The target was a toxin from Syntrophomonadaceae.

Its sequence was: MADGEVRPRSEVISYLQDIHAKLMLDKINNLIIWPRADRKNERCMEELGLRHNDVADILQSLDEKHYHETVPDFDFPGERLWVFLYQYYEHVLYIKIKLRARVICVSFHGNEYED

The starting minibinder was: HRRRRERNERLRNQIAQLLEILEHSRPPFEDGRGPDFNIDAFVNQLDISPEDARRLRALVNRFYADVERSGDFDRDFERLARELEEFAREIAAQ

Every structure and binding outcome here came from computation, and nothing was measured.

With tyrosine in place of the binder's Glu20 and arginine in place of Ala41, the binder likely bound far more loosely. Glu20, on the first helix, had formed a salt bridge with the target's Arg102 and hydrogen bonds to the backbone of Ala101 and Arg102, while Ala41, on the second helix, had only grazed the target's Glu42. The mutant found no reliable pose. Losing the acid was a plausible cause, though the two mutations were not separated.

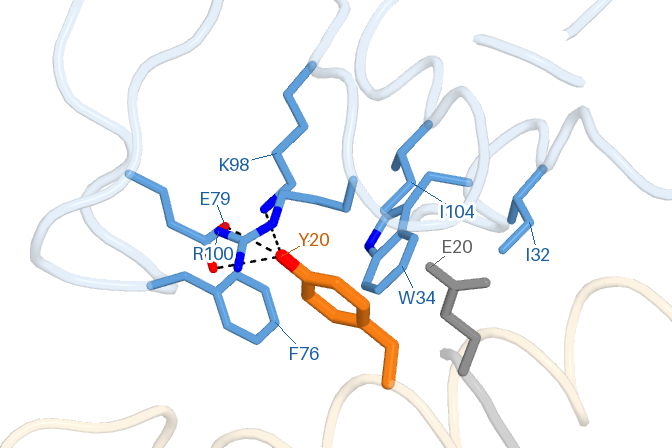
Tyrosine in place of Glu20 near the target's Ile32, Lys98 and Arg100, with the old side chain gray, the new one orange and target residues blue. Only one of the repeated predictions is pictured each time, with dashes for its possible hydrogen bonds; the text follows the consensus of the predictions, so the two can differ.

All told, the mutant with valine in place of Ala41 was predicted to bind far more strongly. Where alanine had hardly reached the target, valine packed against its Pro35, Arg39 and Glu42, and the binder's Asn13 gained a hydrogen bond to the target's Asn29. A small branched side chain apparently filled space that a methyl group had left open. This became the running best.

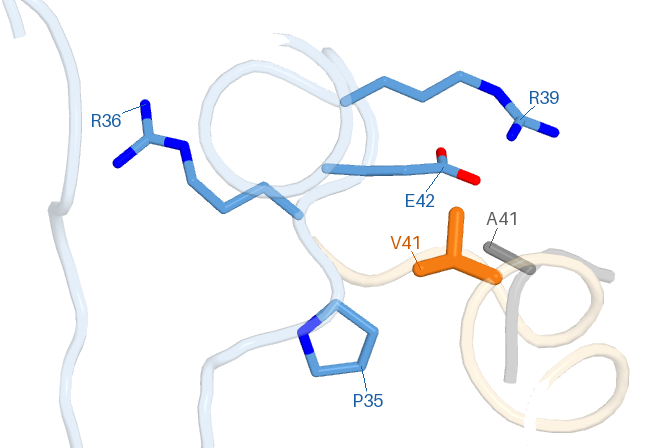
Valine in place of Ala41, beside the target's Pro35, Arg39 and Glu42.

Predicted binding with leucine in place of Ala16 and arginine in place of Glu20 was far weaker. Ala16 had merely brushed the target's Arg102, whereas Glu20 had paired with it. No dependable pose emerged, but putting a positive charge opposite that arginine would be expected to turn attraction into repulsion. Both mutations were dropped.

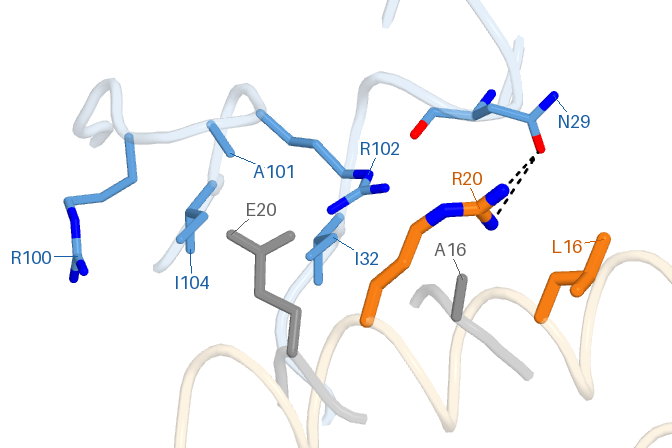
Arginine in place of Glu20 and leucine in place of Ala16, near the target's Ile32, Ala101 and Arg102.

The mutant with threonine in place of Ser25 and lysine in place of Asn38, modelled with the target, seemed a weaker binder. On the first helix, threonine rested against the target's Trp34, which serine had scarcely touched. In the binder's loop, lysine kept the backbone hydrogen bond to the target's Pro35 and added packing on Ala37. These added contacts did not explain the decline, and the running best stood.

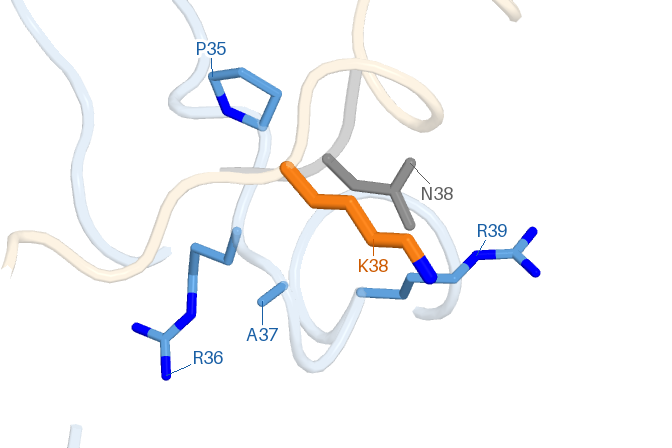
Lysine in place of Asn38, beside the target's Pro35, Arg36, Ala37 and Arg39.

With aspartate in place of Asn13 and asparagine in place of Gln17, both on the first helix, the binder likely held on far less tightly. Aspartate preserved the hydrogen bond to the target's Asn29. Asparagine bonded to the target's Arg102 but gave up glutamine's bonds to the backbone of Ile28 and Asn29, and the binder's Glu20 lost its own bonds to the target backbone. The shorter amide may have lacked the reach, although it was never tried alone.

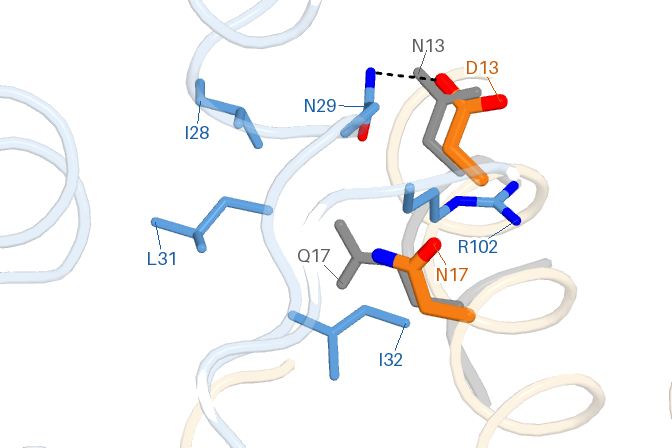
Asparagine in place of Gln17 and aspartate in place of Asn13, near the target's Ile28, Asn29 and Arg102.

Overall, the mutant with methionine in place of Phe42 was computed to bind far more weakly. The ring, on the second helix, had lain against the target's Pro35, and methionine made only glancing contact there. Aromatic faces pack well on proline, and a flexible chain was evidently a poor substitute. Phenylalanine stayed.

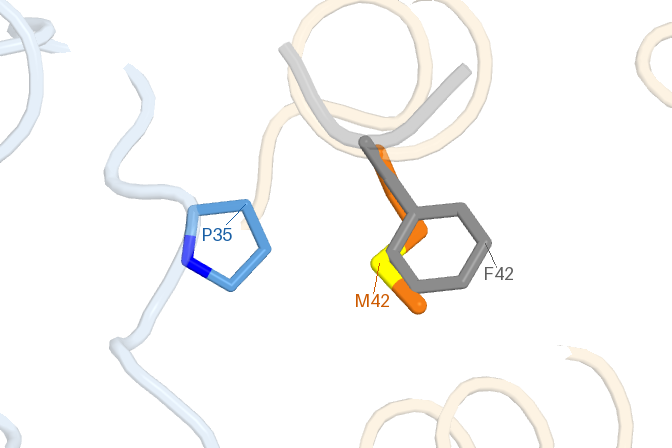
Methionine in place of Phe42, next to the target's Pro35.

Modelled binding with tyrosine in place of Ala16 was about the same. The large ring only skimmed the target's Arg102, as alanine had, and the hydrogen bond from the binder's Asn13 to the target's Asn29 disappeared. Position 16 seemed to lie at the rim, where bulk could fit without helping. Alanine was kept.

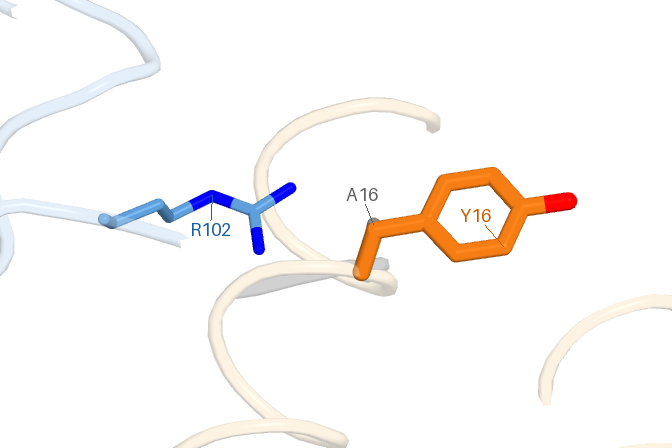
Tyrosine in place of Ala16, next to the target's Arg102.

The mutant with glutamate in place of Gln17 and glutamate in place of Asp36 looked a far weaker binder in the model. Glu17 still packed on the target's Ile32 and Arg102 but no longer bonded to the backbone of Ile28 and Asn29, perhaps because a carboxylate cannot donate a hydrogen bond as an amide can. In the loop, Glu36 traded a backbone bond with the target's Trp34 for one with Ala37, and the binder's Phe37 came off Trp34. New contacts from the binder's Arg10 and Pro35 did not compensate, and neither mutation was kept.

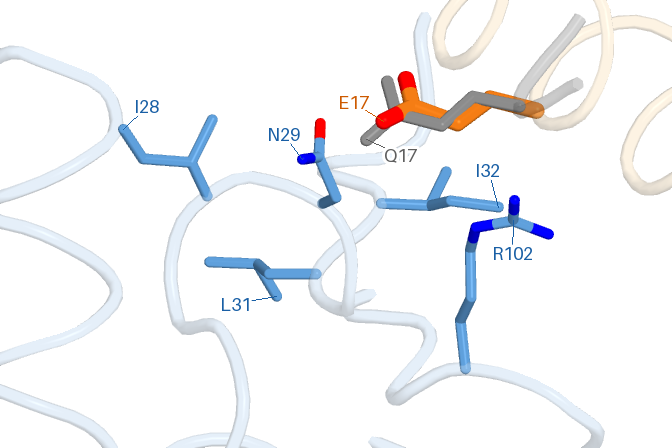
Glutamate in place of Gln17, near the target's Ile28, Asn29, Ile32 and Arg102.

With methionine in place of Glu20, arginine in place of Phe37 and proline in place of Val41, the binder likely bound far more loosely. No convincing pose remained. The mutations removed the acid facing the target's Arg102, the loop ring lying on its Trp34 and Pro35, and the valine beside its Arg39. Proline could also have disturbed the second helix, so no single cause stood out.

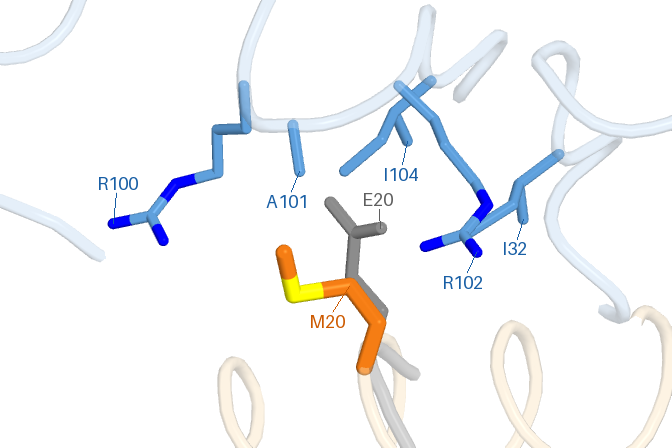
Methionine in place of Glu20, laid onto the earlier design's pose near the target's Ile32, Ala101 and Arg102.

Taken together, arginine in place of Ala16 and threonine in place of Ile21 gave far weaker predicted binding. The model could not place this mutant with confidence. Ile21, on the first helix, had covered a hydrophobic patch formed by the target's Ile32, Trp34 and Pro35, which a smaller, polar threonine would probably cover poorly. Arginine at 16 might also have been repelled by the target's Arg102.

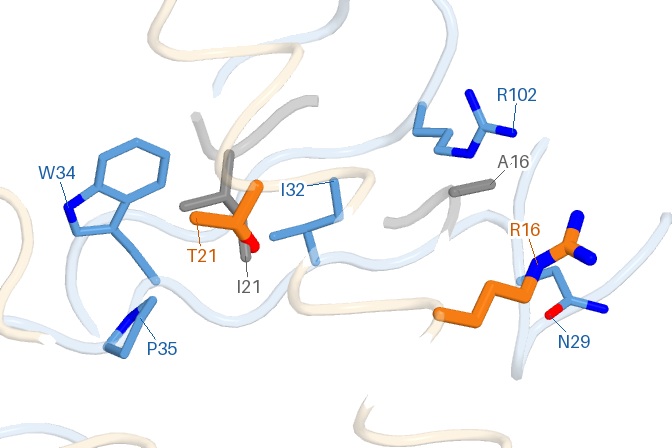
Threonine in place of Ile21 and arginine in place of Ala16, near the target's Ile32, Trp34, Pro35 and Arg102.

Computed binding with leucine in place of both Asp36 and Asn38 was far weaker, with no trustworthy pose. These loop residues had made backbone hydrogen bonds with the target's Trp34 and Pro35. Leucine could in principle make such bonds too, so the polar side chains may have been helping to shape the loop. Both were retained.

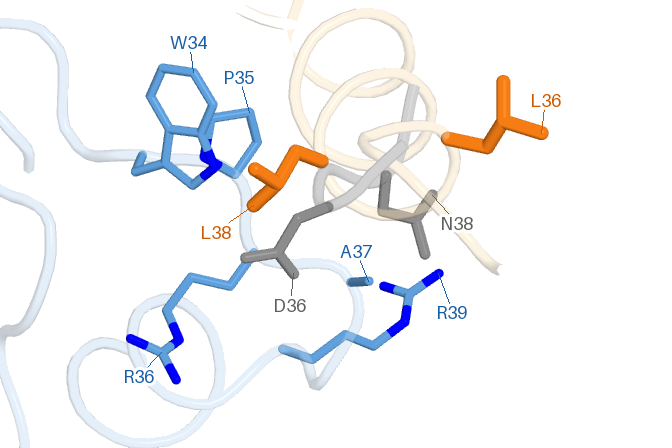
Leucine in place of Asn38 and Asp36, laid onto the earlier design's pose near the target's Trp34, Pro35 and Ala37.

The mutant with threonine in place of Ile21 and asparagine in place of Asp36 also seemed, when modelled, a far weaker binder. Asparagine removed a negative charge that had sat near the target's Asp75, yet no settled pose resulted. Thr21 had now appeared in two such mutants, which cast suspicion on the loss of hydrophobic packing without isolating it.

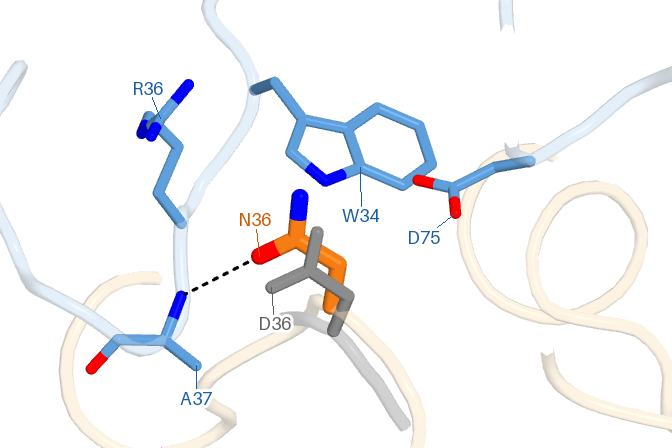
Asparagine in place of Asp36, near the target's Trp34, Ala37 and Asp75.

With glutamate in place of His24 and arginine in place of Pro28, the binder likely bound far more tightly. Histidine had hydrogen bonded to the target's Lys98 and Arg100. Glutamate formed salt bridges with both, kept the packing on Trp34 and Phe76 and reached Ile104, despite the like charge of nearby Asp73. At the end of the first helix, where proline had made no lasting contact, arginine paired with the target's Asp75. The binder's Arg33 joined it there, and Pro27 settled on the target's Asp75 and Phe76. Matching charges probably drove the gain, and both mutations entered the running best.

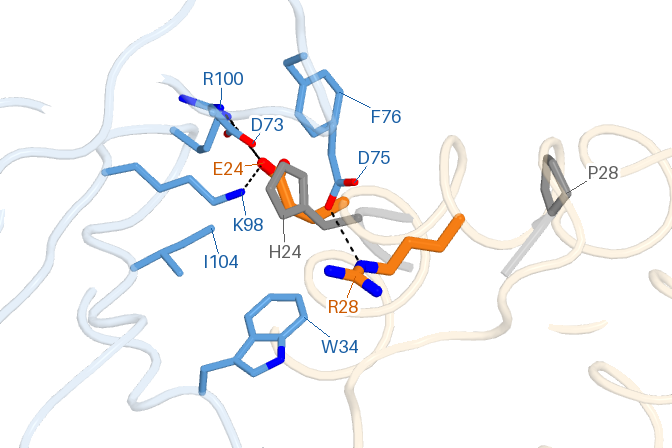
Glutamate in place of His24 and arginine in place of Pro28, near the target's Asp75, Phe76, Lys98 and Arg100.

On balance, the mutant with arginine in place of Glu6, proline in place of Gly34 and leucine in place of Phe37 was predicted to bind more strongly. Positions 6 and 34 had no persistent target contact before or after. Leucine lay on the target's Pro35 as phenylalanine had, and the binder's Asn38 gained packing on the target's Ala37. Proline may have stiffened the loop, but the contacts explained little. All three mutations were carried forward.

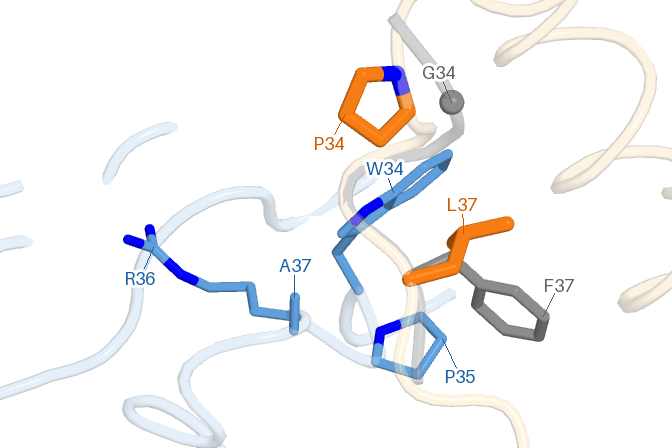
Leucine in place of Phe37 and proline in place of Gly34, near the target's Trp34, Pro35 and Ala37.

Expected binding with arginine in place of Glu24 and methionine in place of Phe42 was far weaker. Arginine found the target's Glu79, but faced Lys98 and Arg100 with a like charge, and the binder's Glu20 lost its bonds to the target backbone. Methionine did pack on the target's Pro35 this time. Since it had been costly alone, the charge reversal could not take all the blame.

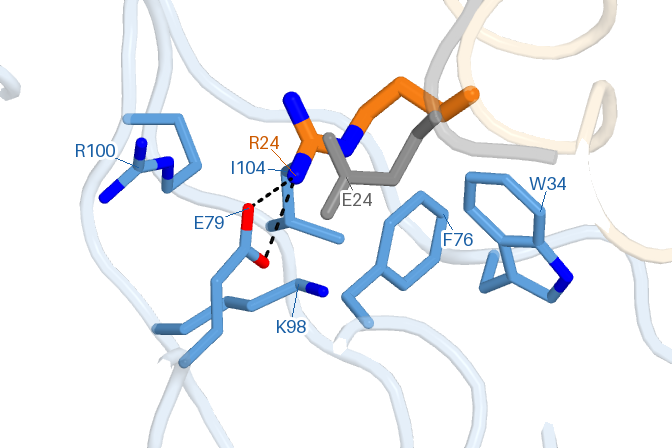
Arginine in place of Glu24, near the target's Glu79, Lys98 and Arg100.

The mutant with lysine in place of Arg33 and serine in place of Asp36 appeared a far weaker binder in the model, which gave it no firm pose. Arg33 had paired with the target's Asp75, and Asp36 had bonded to the target's Trp34 and Ala37. Lysine kept the charge, so arginine's shape, the aspartate or both presumably mattered. The running best was unchanged.

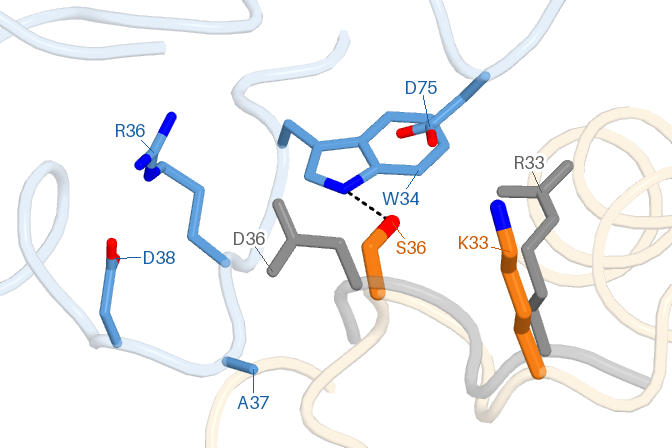
Serine in place of Asp36 and lysine in place of Arg33, near the target's Trp34, Ala37 and Asp75.

The best design overall carried Arg6, Glu24, Arg28, Pro34, Leu37 and Val41. It had a confidently modelled interface and was predicted to bind far more strongly than the starting design.

Its sequence was: HRRRRRRNERLRNQIAQLLEILEESRPRFEDGRPPDLNIDVFVNQLDISPEDARRLRALVNRFYADVERSGDFDRDFERLARELEEFAREIAAQ

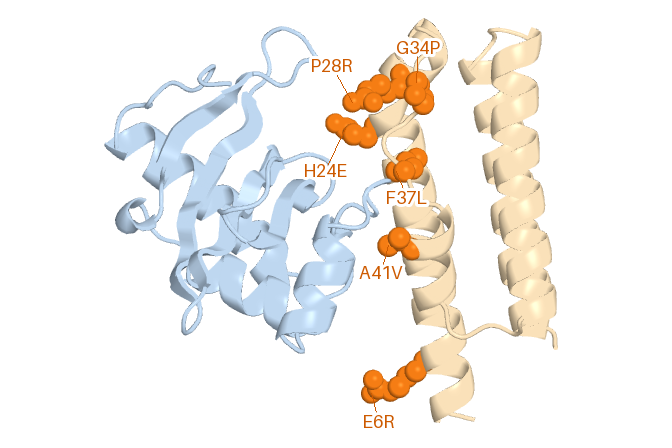
The whole final complex, with the target pale blue, the binder pale orange and the side chains that differed from the start as orange spheres.

The predictions favored a hydrophobic center flanked by matched charges. At the center, the binder's Ile21 covered the target's Ile32, Trp34 and Pro35, while Leu37, the compact Val41 and the aromatic Phe42 gathered around that proline. Acids at binder positions 20 and 24 met the target's Arg102, Lys98 and Arg100, and arginines at 28 and 33 met its Asp75. The binder's Gln17, Asp36 and Asn38 supplied hydrogen bonds to the target's backbone.

The clearest thing to avoid was methionine at 42. Mutants that put a positive charge at 20 or 24, made 21 polar, shortened or charged Gln17, or replaced Asp36 were also all predicted to bind far more weakly, though each of those lessons came from mutations made in combination.